# Shaping a minibinder against a GDSL lipolytic enzyme

The starting design is a helical minibinder of 64 residues, set against a largely loop-built surface of a G-D-S-L lipolytic enzyme from Eubacteriales. All structures and effects described here are computed predictions, judged at the binding interface, rather than measurements.

Target sequence: MDYENITERRILVFGDSNTYGYDPERDGRYGETERYPCRIQALLGPGWTVIEEGLPGRTAVFDDPVTEGLCGLSYLTPCMMSHAPLDTLVVMLGTNDTKERFGCNAYLIAQGIGRLLKKAADTDAWRDKPDILAVCPAPIVPAYESLVFRNALGGGCAEKAAALAQELEPVVLQLGARFLDAGRVPGVEVHPLDGIHLTRSAHAALAQALVEVLKT

Starting binder: MITPEQMDTKLKMLILIAKKRGLPDDEKFLKDAYKIFKANGGKLSDEDIKIVNAIDDRLTLDRI

Predicted complex (target, then binder):
């Protein structure tokens, strides 16, 4: 495919409710000046196009028996092709894969994300060559067990989420992709209201860290 | 074991969700339960806790 007339660098941001920008203070969505994909667009400025693909509940590889259409692997290929050409794909998934009903530990969740990233690299949507930035999400914190959404997730999510970065980094690097641990970015934290979703200021801090990696 | 601070947070957020999604029967029950909770030193009956958890299940299942 000839993309000579498509001059902006195109970044697809693929994720879940934290990419969507769920606002636990309002049961709503952070605005275009607040949620991290939009902040990345503002920080990069002209010459770049940041494409949002955040879906609340999205998993890397699981078909959810309760809600249809949440499997990232099933949607990834048509999503990437519809937004072609892509220069970079940013993936932040794994939070919903910790749900008790999926029955997988952090090692297996990381393997599933690796499978998603392999599929992305092999998808016919790249301007030139694949460039994937895999982001380990900020962990669900233990307090979530006593807060809203606990029953939607099931038990044991915080332990799996805390272990995910250690399991995921080697998988990502072995694939030749780039890695960022959002849980280690200063100022990135989950909201105490639910123990799951990023604060408004965490969106700002994450966007700043991502822009530095994206410009490399 | 849920602390009184955690139950306070949970009830406030469930009230918000019930209001935002237009569920007046759930909103009324949760507000009444919150009044009892605050009046009784951060405690609810086991029966009220079960109902709060059933509301949580119904309101939140597919939101994350």
């Amino acid at each position: 495919m000839d993309y000579e007339n498509i001059t902006e660098r195109r970044i697809l941001v693929f994720g879940d409710s934290n990419t969507y920008g769920y606002d636990p203070e309002r049961d709503g969505r952070y605005g275009e000046t607040e949620r991290y994909p939009c902040r990345i667009q503002a920080l990069l400025g002209p010459g770049w196009t940041v494409i949002e693909e955040g879906l609340p509940g999205r998993t890397a590889v699981f078909d959810d028996p309760v809600t249809e259409g949440l499997c990232g692997l099933s949607y990834l290929t048509p999503c990437m092709m519809s937004h072609a050409p892509l220069d970079t794909l940013v993936v932040m998934l794994g939070t919903n894969d910790t749900k008790e009903r999926f029955g997988c530990n952090a090692y297996l969740i990381a393997q599933g994300i690796g499978r998603l990233l392999k599929k992305a690299a092999d998808t016919d949507a790249w301007r030139d060559k694949p460039d994937i930035l895999a982001v380990c999400p900020a962990p669900i914190v233990p307090a979530y067990e006593s807060l809203v959404f606990r029953n939607a997730l099931g038990g044991g999510c915080a332990e799996k989420a805390a272990a995910l970065a250690q399991e995921l980094e080697p998988v990502v690097l072995q694939l030749g992709a780039r890695f960022l641990d959002a849980g280690r970015v200063p100022g990135v934290e989950v909201h105490p209201l639910d123990g799951i979703h990023l604060t408004r200021s965490a969106h700002a801090a994450l966007a700043q860290a991502l822009v530095e990696v994206l410009k490399t | 074991m849920i602390t009184p601070e955690q139950m306070d947070t949970k009830l406030k957020m469930l009230i918000l969700i019930a209001k935002k999604r237009g569920l007046p029967d759930d909103e009324k029950f949760l507000k009444d339960a919150y009044k009892i909770f605050k009046a009784n030193g951060g405690k609810l009956s086991d029966e009220d806790i079960k109902i709060v958890n059933a509301i949580d299940d119904r309101l939140t299942l597919d939101r994350i």

The binder's first helix runs past the target's Ser146 to Phe149 and on toward Arg26 and Asp27, with the binder's Met13 lying among Pro24, Val148, Phe149, Leu193 and Asp194. Its third helix meets the target around Val148 to Asn151, and its tail reaches Val66, Lys99 and His197. Each step makes substitutions in the template, meaning the best design so far, and is compared with it.

## Gln6His/Thr60Ile

In the binder's first helix, Gln6 hydrogen-bonds to the target's Ser146, while Thr60 in its third helix rests on Phe149. What do histidine and isoleucine do here?

Computed binding stays about level, and the template is unchanged. His6 touches the target's Ala143 and Ser146 without the hydrogen bond, and Ile60 adds Ala152. The extra surface contact may offset the lost bond.

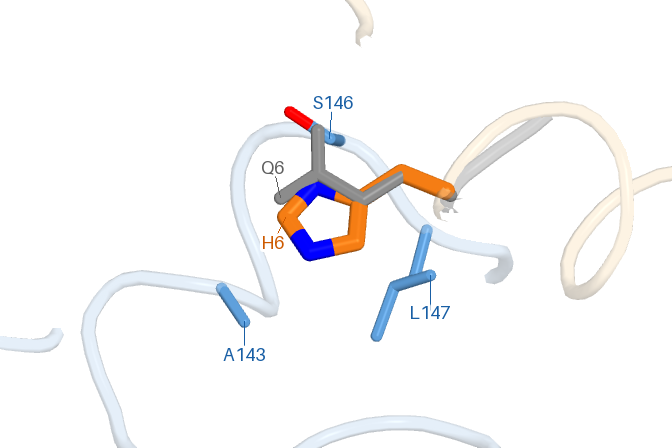
Gln6His beside the target's Ala143, Ser146 and Leu147, with the old side chain gray, the new one orange and target residues blue. The close-ups each come from a single predicted structure, whose polar contacts are dashed; the text follows the consensus of the predictions, so the two can differ.

## Asp56Asn

The binder's Asp56, in the third helix, lies against the target's Val148 and hydrogen-bonds to the backbone of Phe149. What happens when its acid becomes an amide?

The result is a predicted gain, and Asn56 enters the template. It bonds to the backbone of the target's Val148, as the binder's Thr60 now does too. Asparagine can donate a hydrogen bond and carries no charge, which probably suits this nonpolar stretch and its backbone.

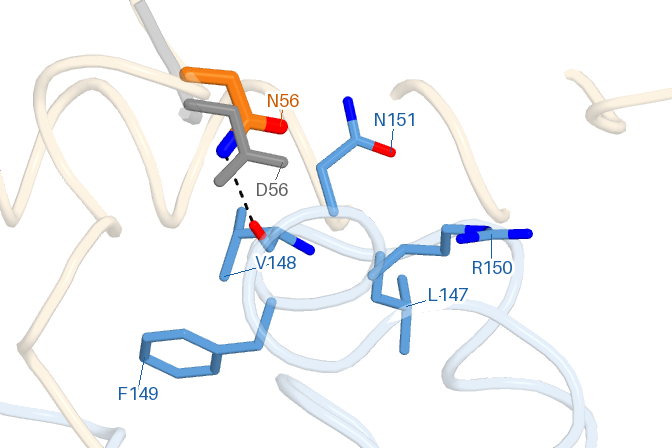
Asp56Asn with the target's Leu147 to Asn151.

## Gln6Ile/Asp57Phe/Thr60Ile

The binder's Gln6 touches the target's Ser146, Asp57 in the third helix hydrogen-bonds to Asn151, and Thr60 bonds to the Val148 backbone. How does making all three hydrophobic fare?

Computed binding falls sharply. Ile6 stays on Ser146 and Ile60 reaches Ala152, but Phe57 only grazes Asn151, and both hydrogen bonds are gone. Giving up polar pairings for little new packing may be the cost, though no single substitution can be blamed.

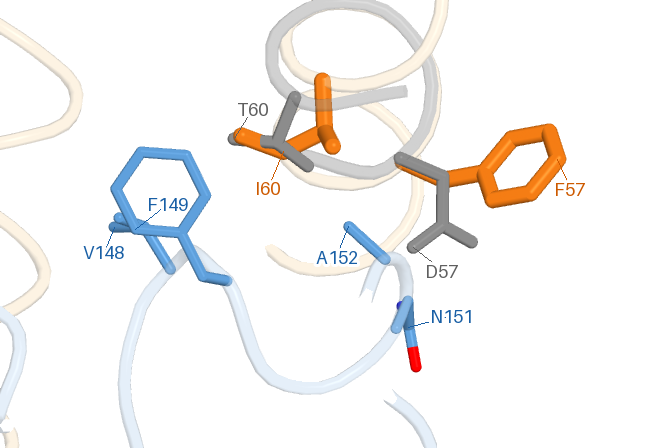
Thr60Ile and Asp57Phe near the target's Val148, Phe149, Asn151 and Ala152.

## Leu16Phe/Asp62Pro

Leu16, in the binder's first helix, leans on the target's Glu25 and Arg26, and Asp62 in its tail just brushes Thr67. What follows from phenylalanine and proline?

A large predicted loss follows. Phe16 keeps only Arg26, and Pro62 makes little contact. The binder's Lys20 gains backbone hydrogen bonds, but its Met13 leaves the target's Phe149 and its Ile64 leaves His197. The bulky ring or the stiffened tail may disturb the fit.

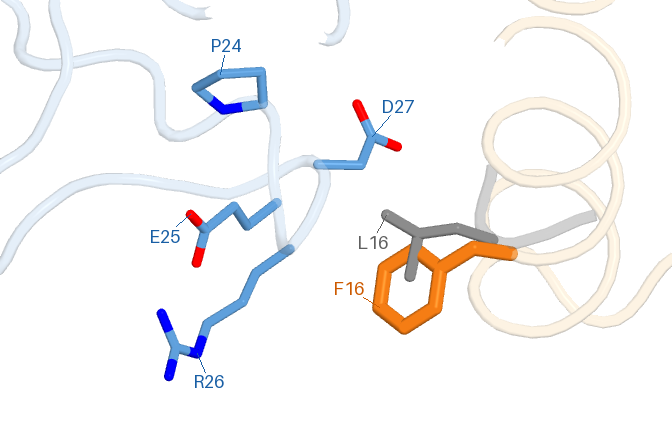
Leu16Phe beside the target's Pro24 to Asp27.

## Asp62Tyr

The binder's Asp62 has only that faint contact with the target's Thr67. Does an aromatic side chain make a difference?

The prediction hardly moves, so the template stands. Tyr62 finds no lasting partner on the target, which suggests that this side chain contributes little to the interface.

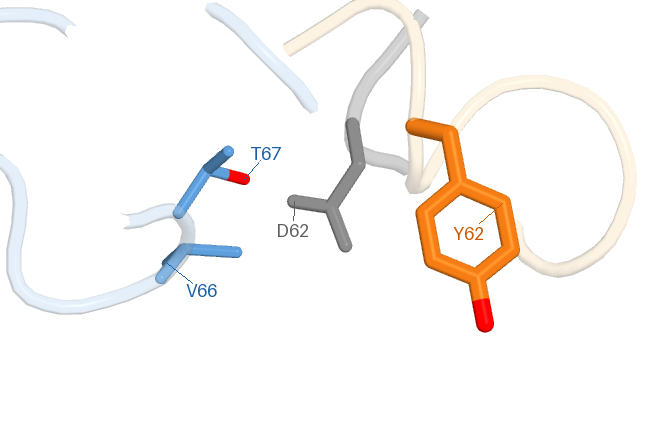
Asp62Tyr near the target's Val66 and Thr67.

## Ile64Val

The binder's last residue, Ile64, touches the target's Phe149, Leu153 and His197, and its backbone hydrogen-bonds to that of Gly57. What does shortening it by one carbon do?

Computed binding is essentially unchanged, and Ile64 remains. Valine keeps the same contacts and backbone bond, so the extra carbon seems dispensable.

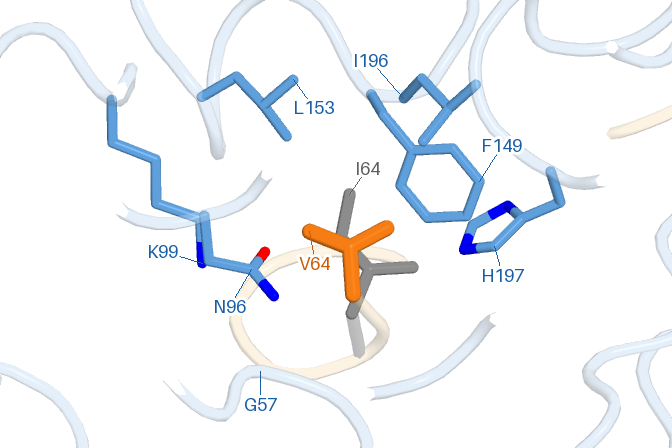
Ile64Val among target residues including Gly57, Phe149, Leu153 and His197.

## Leu14Phe/Leu16Glu/Lys20Asp

Along the binder's first helix, Leu14 touches the target's Val148, Leu16 meets Glu25 and Arg26, and Lys20 meets Arg26 and Asp27. How does this face take a ring and two acids?

The predicted loss is severe, and the binder can no longer be placed reliably on the target. New contacts therefore cannot be read. Repulsion from the target's Glu25 and Asp27 is plausible, as is crowding by the binder's Phe14.

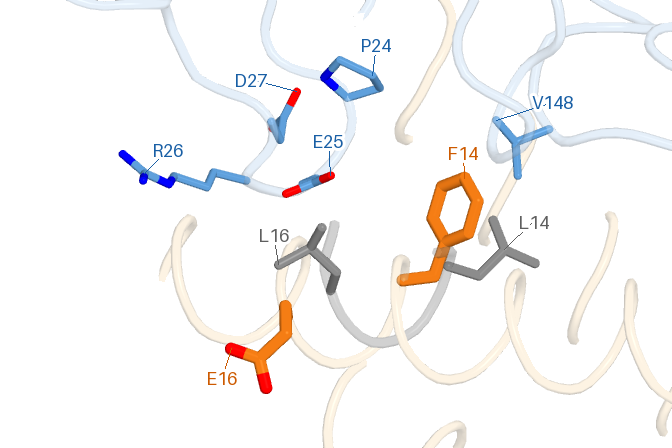
Leu16Glu and Leu14Phe with the target's Pro24 to Asp27 and Val148.

## Met13Leu/Leu16Ala

The binder's Met13 spans the target's Pro24, Val148, Phe149, Leu193 and Asp194, while Leu16 covers Glu25 and Arg26. What comes of shorter side chains at both?

Computed binding goes down. Leu13 retains only Pro24 and Val148, Ala16 retains only Arg26, and the binder's tail sheds contacts too. Lost reach is the likely reason, though the two effects cannot be separated.

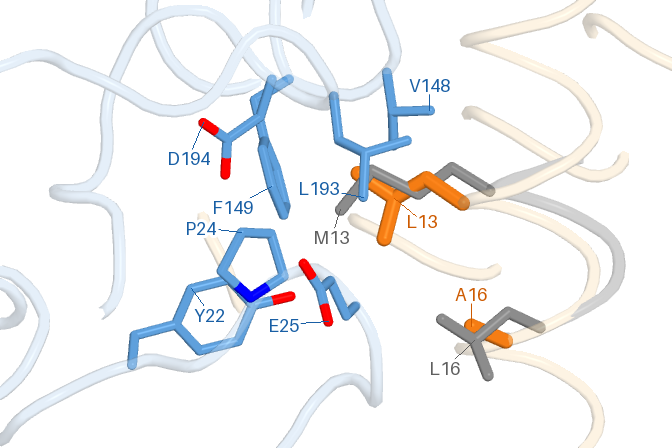
Met13Leu and Leu16Ala with target residues including Pro24, Glu25, Phe149 and Leu193.

## Thr60Val

The binder's Thr60 touches the target's Val148 and Phe149 and bonds to the Val148 backbone. What if a methyl group replaces its hydroxyl?

There is no clear predicted change, and the template keeps threonine. Val60 loses the hydrogen bond but stays against Phe149, so that bond appears to matter little on its own.

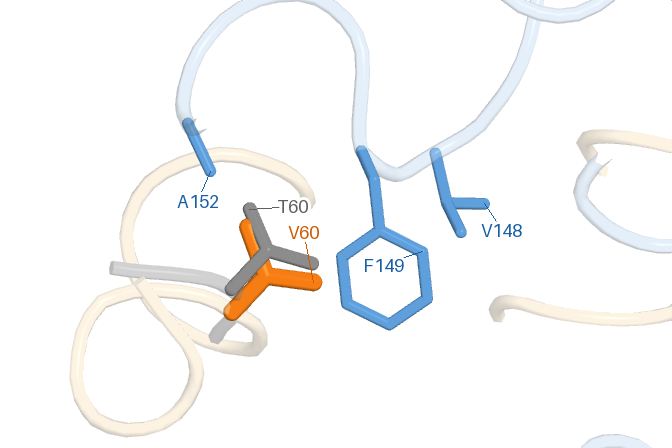
Thr60Val beside the target's Val148, Phe149 and Ala152.

## Thr9Leu/Asp57Arg/Asp62Phe

Thr9, in the binder's first helix, touches the target's Leu147 and Leu193. Its Asp57 bonds to Asn151, and Asp62 skims Thr67. How do leucine, arginine and phenylalanine compare?

Computed binding goes up, and all three join the template. Leu9 settles against the target's Pro192 and Leu193, while Arg57 and Phe62 make only glancing contact. The binder's Met13 now reaches the target's Tyr22, and its Arg63 hydrogen-bonds to the same residue. Better hydrophobic packing and the removal of two negative charges could both contribute.

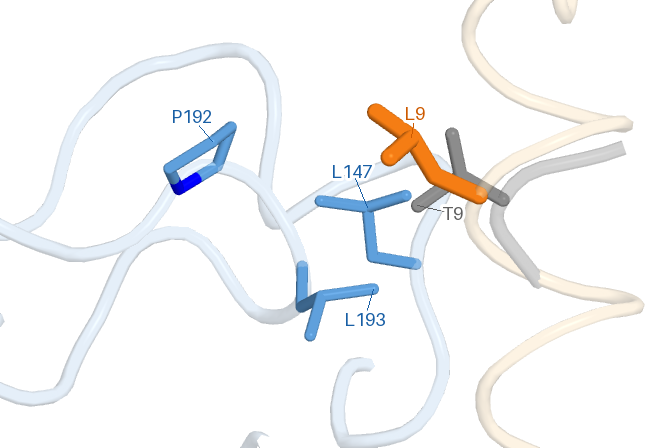
Thr9Leu beside the target's Leu147, Pro192 and Leu193.

## Asn56Phe

The binder's Asn56 rests on the target's Val148 and bonds to its backbone. What does a large hydrophobic ring do in its place?

Predicted binding drops steeply, leaving no trustworthy arrangement of the complex. Phenylalanine cannot make the side-chain hydrogen bond and is probably too bulky this close to the target's backbone.

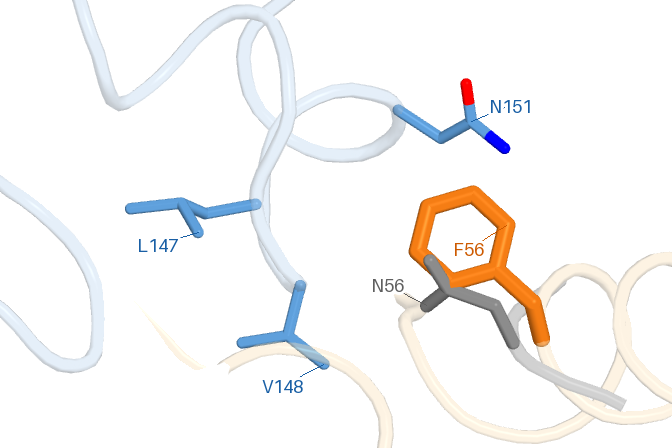
Asn56Phe near the target's Leu147, Val148 and Asn151.

## Asn56Asp/Arg63Met/Ile64Val

The binder's Asn56 holds the target's Val148 backbone. In the tail, Arg63 hydrogen-bonds to Tyr22, forms a salt bridge with Asp27 and lies against Phe149, while Ile64 now sits on the target's Pro56 and Gly57. What is the effect of changing all three?

They bring a large predicted loss. Asp56 and Met63 scarcely meet the target, Val64 shifts toward Phe149 and Leu153, and the binder's Leu9 slips off Pro192 and Leu193. Earlier steps favored asparagine over aspartate and tolerated valine, so the lost polar links at 56 and 63 are the likelier causes.

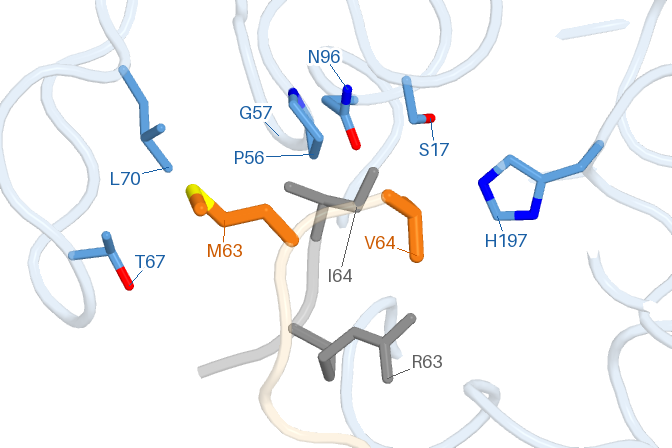
Ile64Val and Arg63Met near target residues including Pro56, Gly57, Thr67 and Leu70, with the old binder overlaid on the new pose.

## Lys10Phe/Arg63Tyr

Lys10, in the binder's first helix, lightly skirts the target's Ser146 to Val148, and Arg63 links Tyr22, Asp27 and Phe149. How do aromatic residues fare at both?

Computed binding declines. Phe10 gains the target's Leu147 and Val148, but the binder's Leu14 loses Val148, and Tyr63 holds no stable contact. Arginine's charge and reach seem hard to replace, although Phe10 may share the blame.

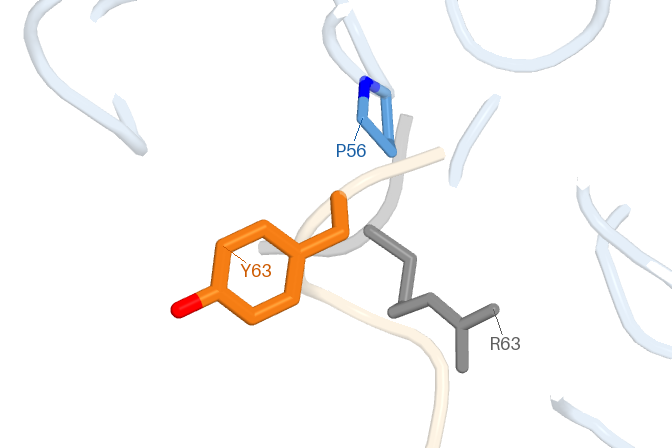
Arg63Tyr near the target's Pro56, with the old binder overlaid on the new pose.

## Met13His

The binder's Met13 now touches the target's Tyr22, Pro24, Val148, Phe149, Leu193 and Asp194. What happens with histidine?

This is a predicted loss. His13 keeps only Val148 and Phe149, and the binder's Leu16 comes away from Arg26. A rigid, polar ring probably cannot fill this mostly hydrophobic hollow as flexible methionine does.

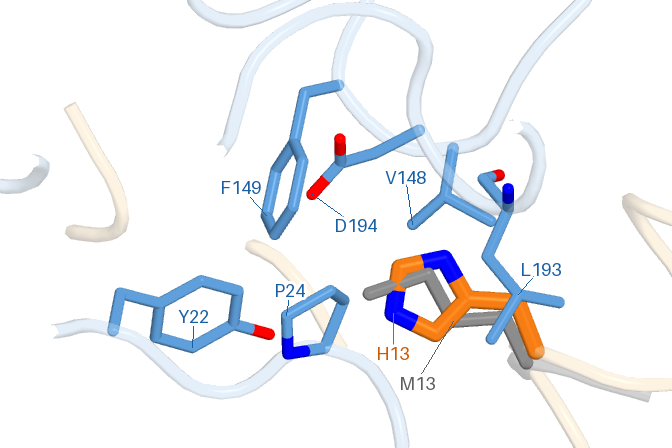
Met13His among the target's Tyr22, Pro24, Val148, Phe149, Leu193 and Asp194.

## Leu16Ile/Ile64Val

The binder's Leu16 lies along the target's Glu25, Arg26 and Asp27, and Ile64 touches Pro56 and Gly57. What do two conservative substitutions do together?

They yield a predicted gain, and both pass into the template. Ile16 keeps the same partners, while Val64 adds the target's Thr67 and Leu70. The smaller residue may seat the tail better, but it made no difference alone in an earlier template, so the credit stays with the pair.

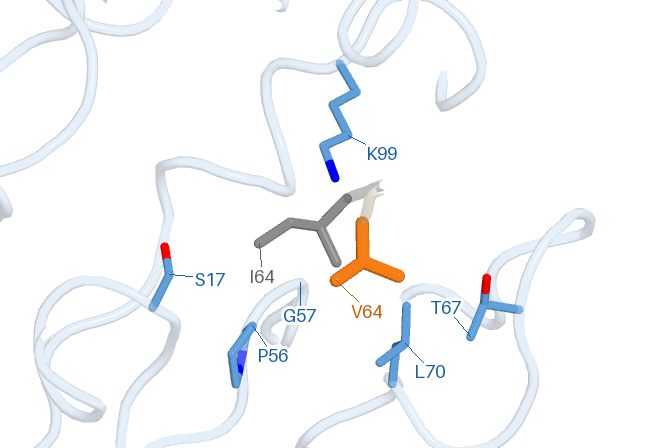
Ile64Val among target residues including Pro56, Gly57, Thr67 and Leu70.

## Leu9Tyr/Thr60Val

The binder's Leu9 rests on the target's Pro192 and Leu193, and Thr60 on Phe149. How do tyrosine and valine change things?

Computed binding goes down, and the template stays. Tyr9 keeps leucine's partners, Val60 moves to Ala152, and the binder's Arg63 loses Tyr22, Asp27 and Phe149. That loss may explain the result, but the contacts do not show which substitution triggers it.

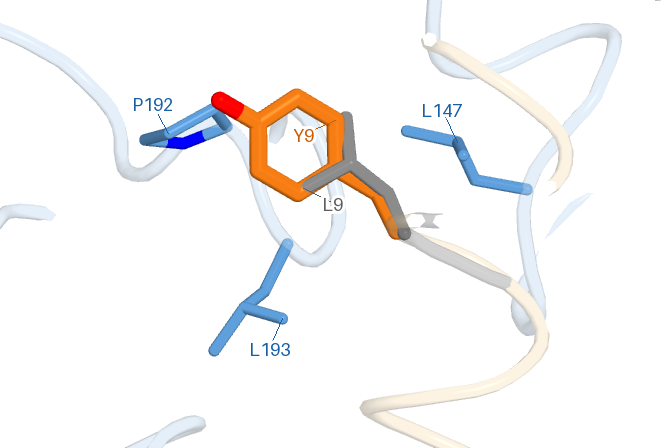
Leu9Tyr beside the target's Leu147, Pro192 and Leu193.

## What this target wants

The best design overall carries Thr9Leu/Leu16Ile/Asp56Asn/Asp57Arg/Asp62Phe/Ile64Val. It shows a large predicted gain over the start, with a confidently modelled interface.

Final binder: MITPEQMDLKLKMLIIIAKKRGLPDDEKFLKDAYKIFKANGGKLSDEDIKIVNAINRRLTLFRV

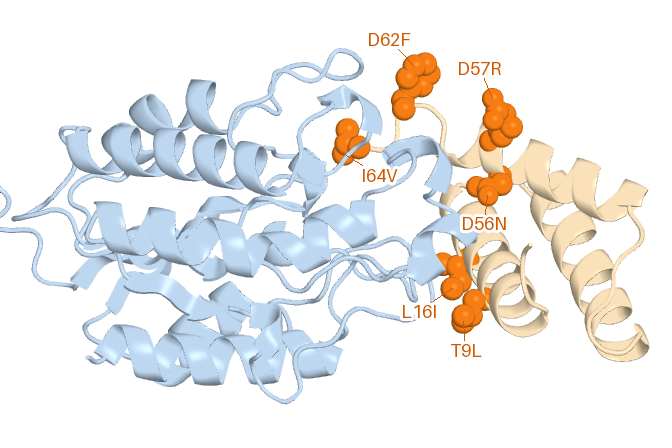
The whole final complex, with the target pale blue, the binder pale orange and side chains that differ from the start as orange spheres.

The predictions favor a first helix with well-fitted aliphatic side chains. Flexible methionine at binder position 13 bridges the target's Tyr22, Pro24, Val148, Phe149 and Leu193. Leucine at 9 covers Pro192 and Leu193, and isoleucine at 16 lies along Glu25 to Asp27, although both arrived alongside other substitutions.

They also favor a few well-placed polar groups: a small neutral amide at binder position 56 for the target's Val148 backbone, and arginine at 63 for Tyr22 and Asp27. A compact hydrophobic residue at 64 suits the patch formed by the target's Pro56, Gly57, Thr67 and Leu70. Binder position 60 can accept a small branched side chain near Phe149, while 57 and 62 make little direct contact.

The clearest things to avoid, by these predictions, are an acid or a bulky ring at 56 and histidine at 13. Combined substitutions also warn against shortening 13 and 16, placing acids opposite the target's Glu25 and Asp27, and removing or dislodging the binder's Arg63.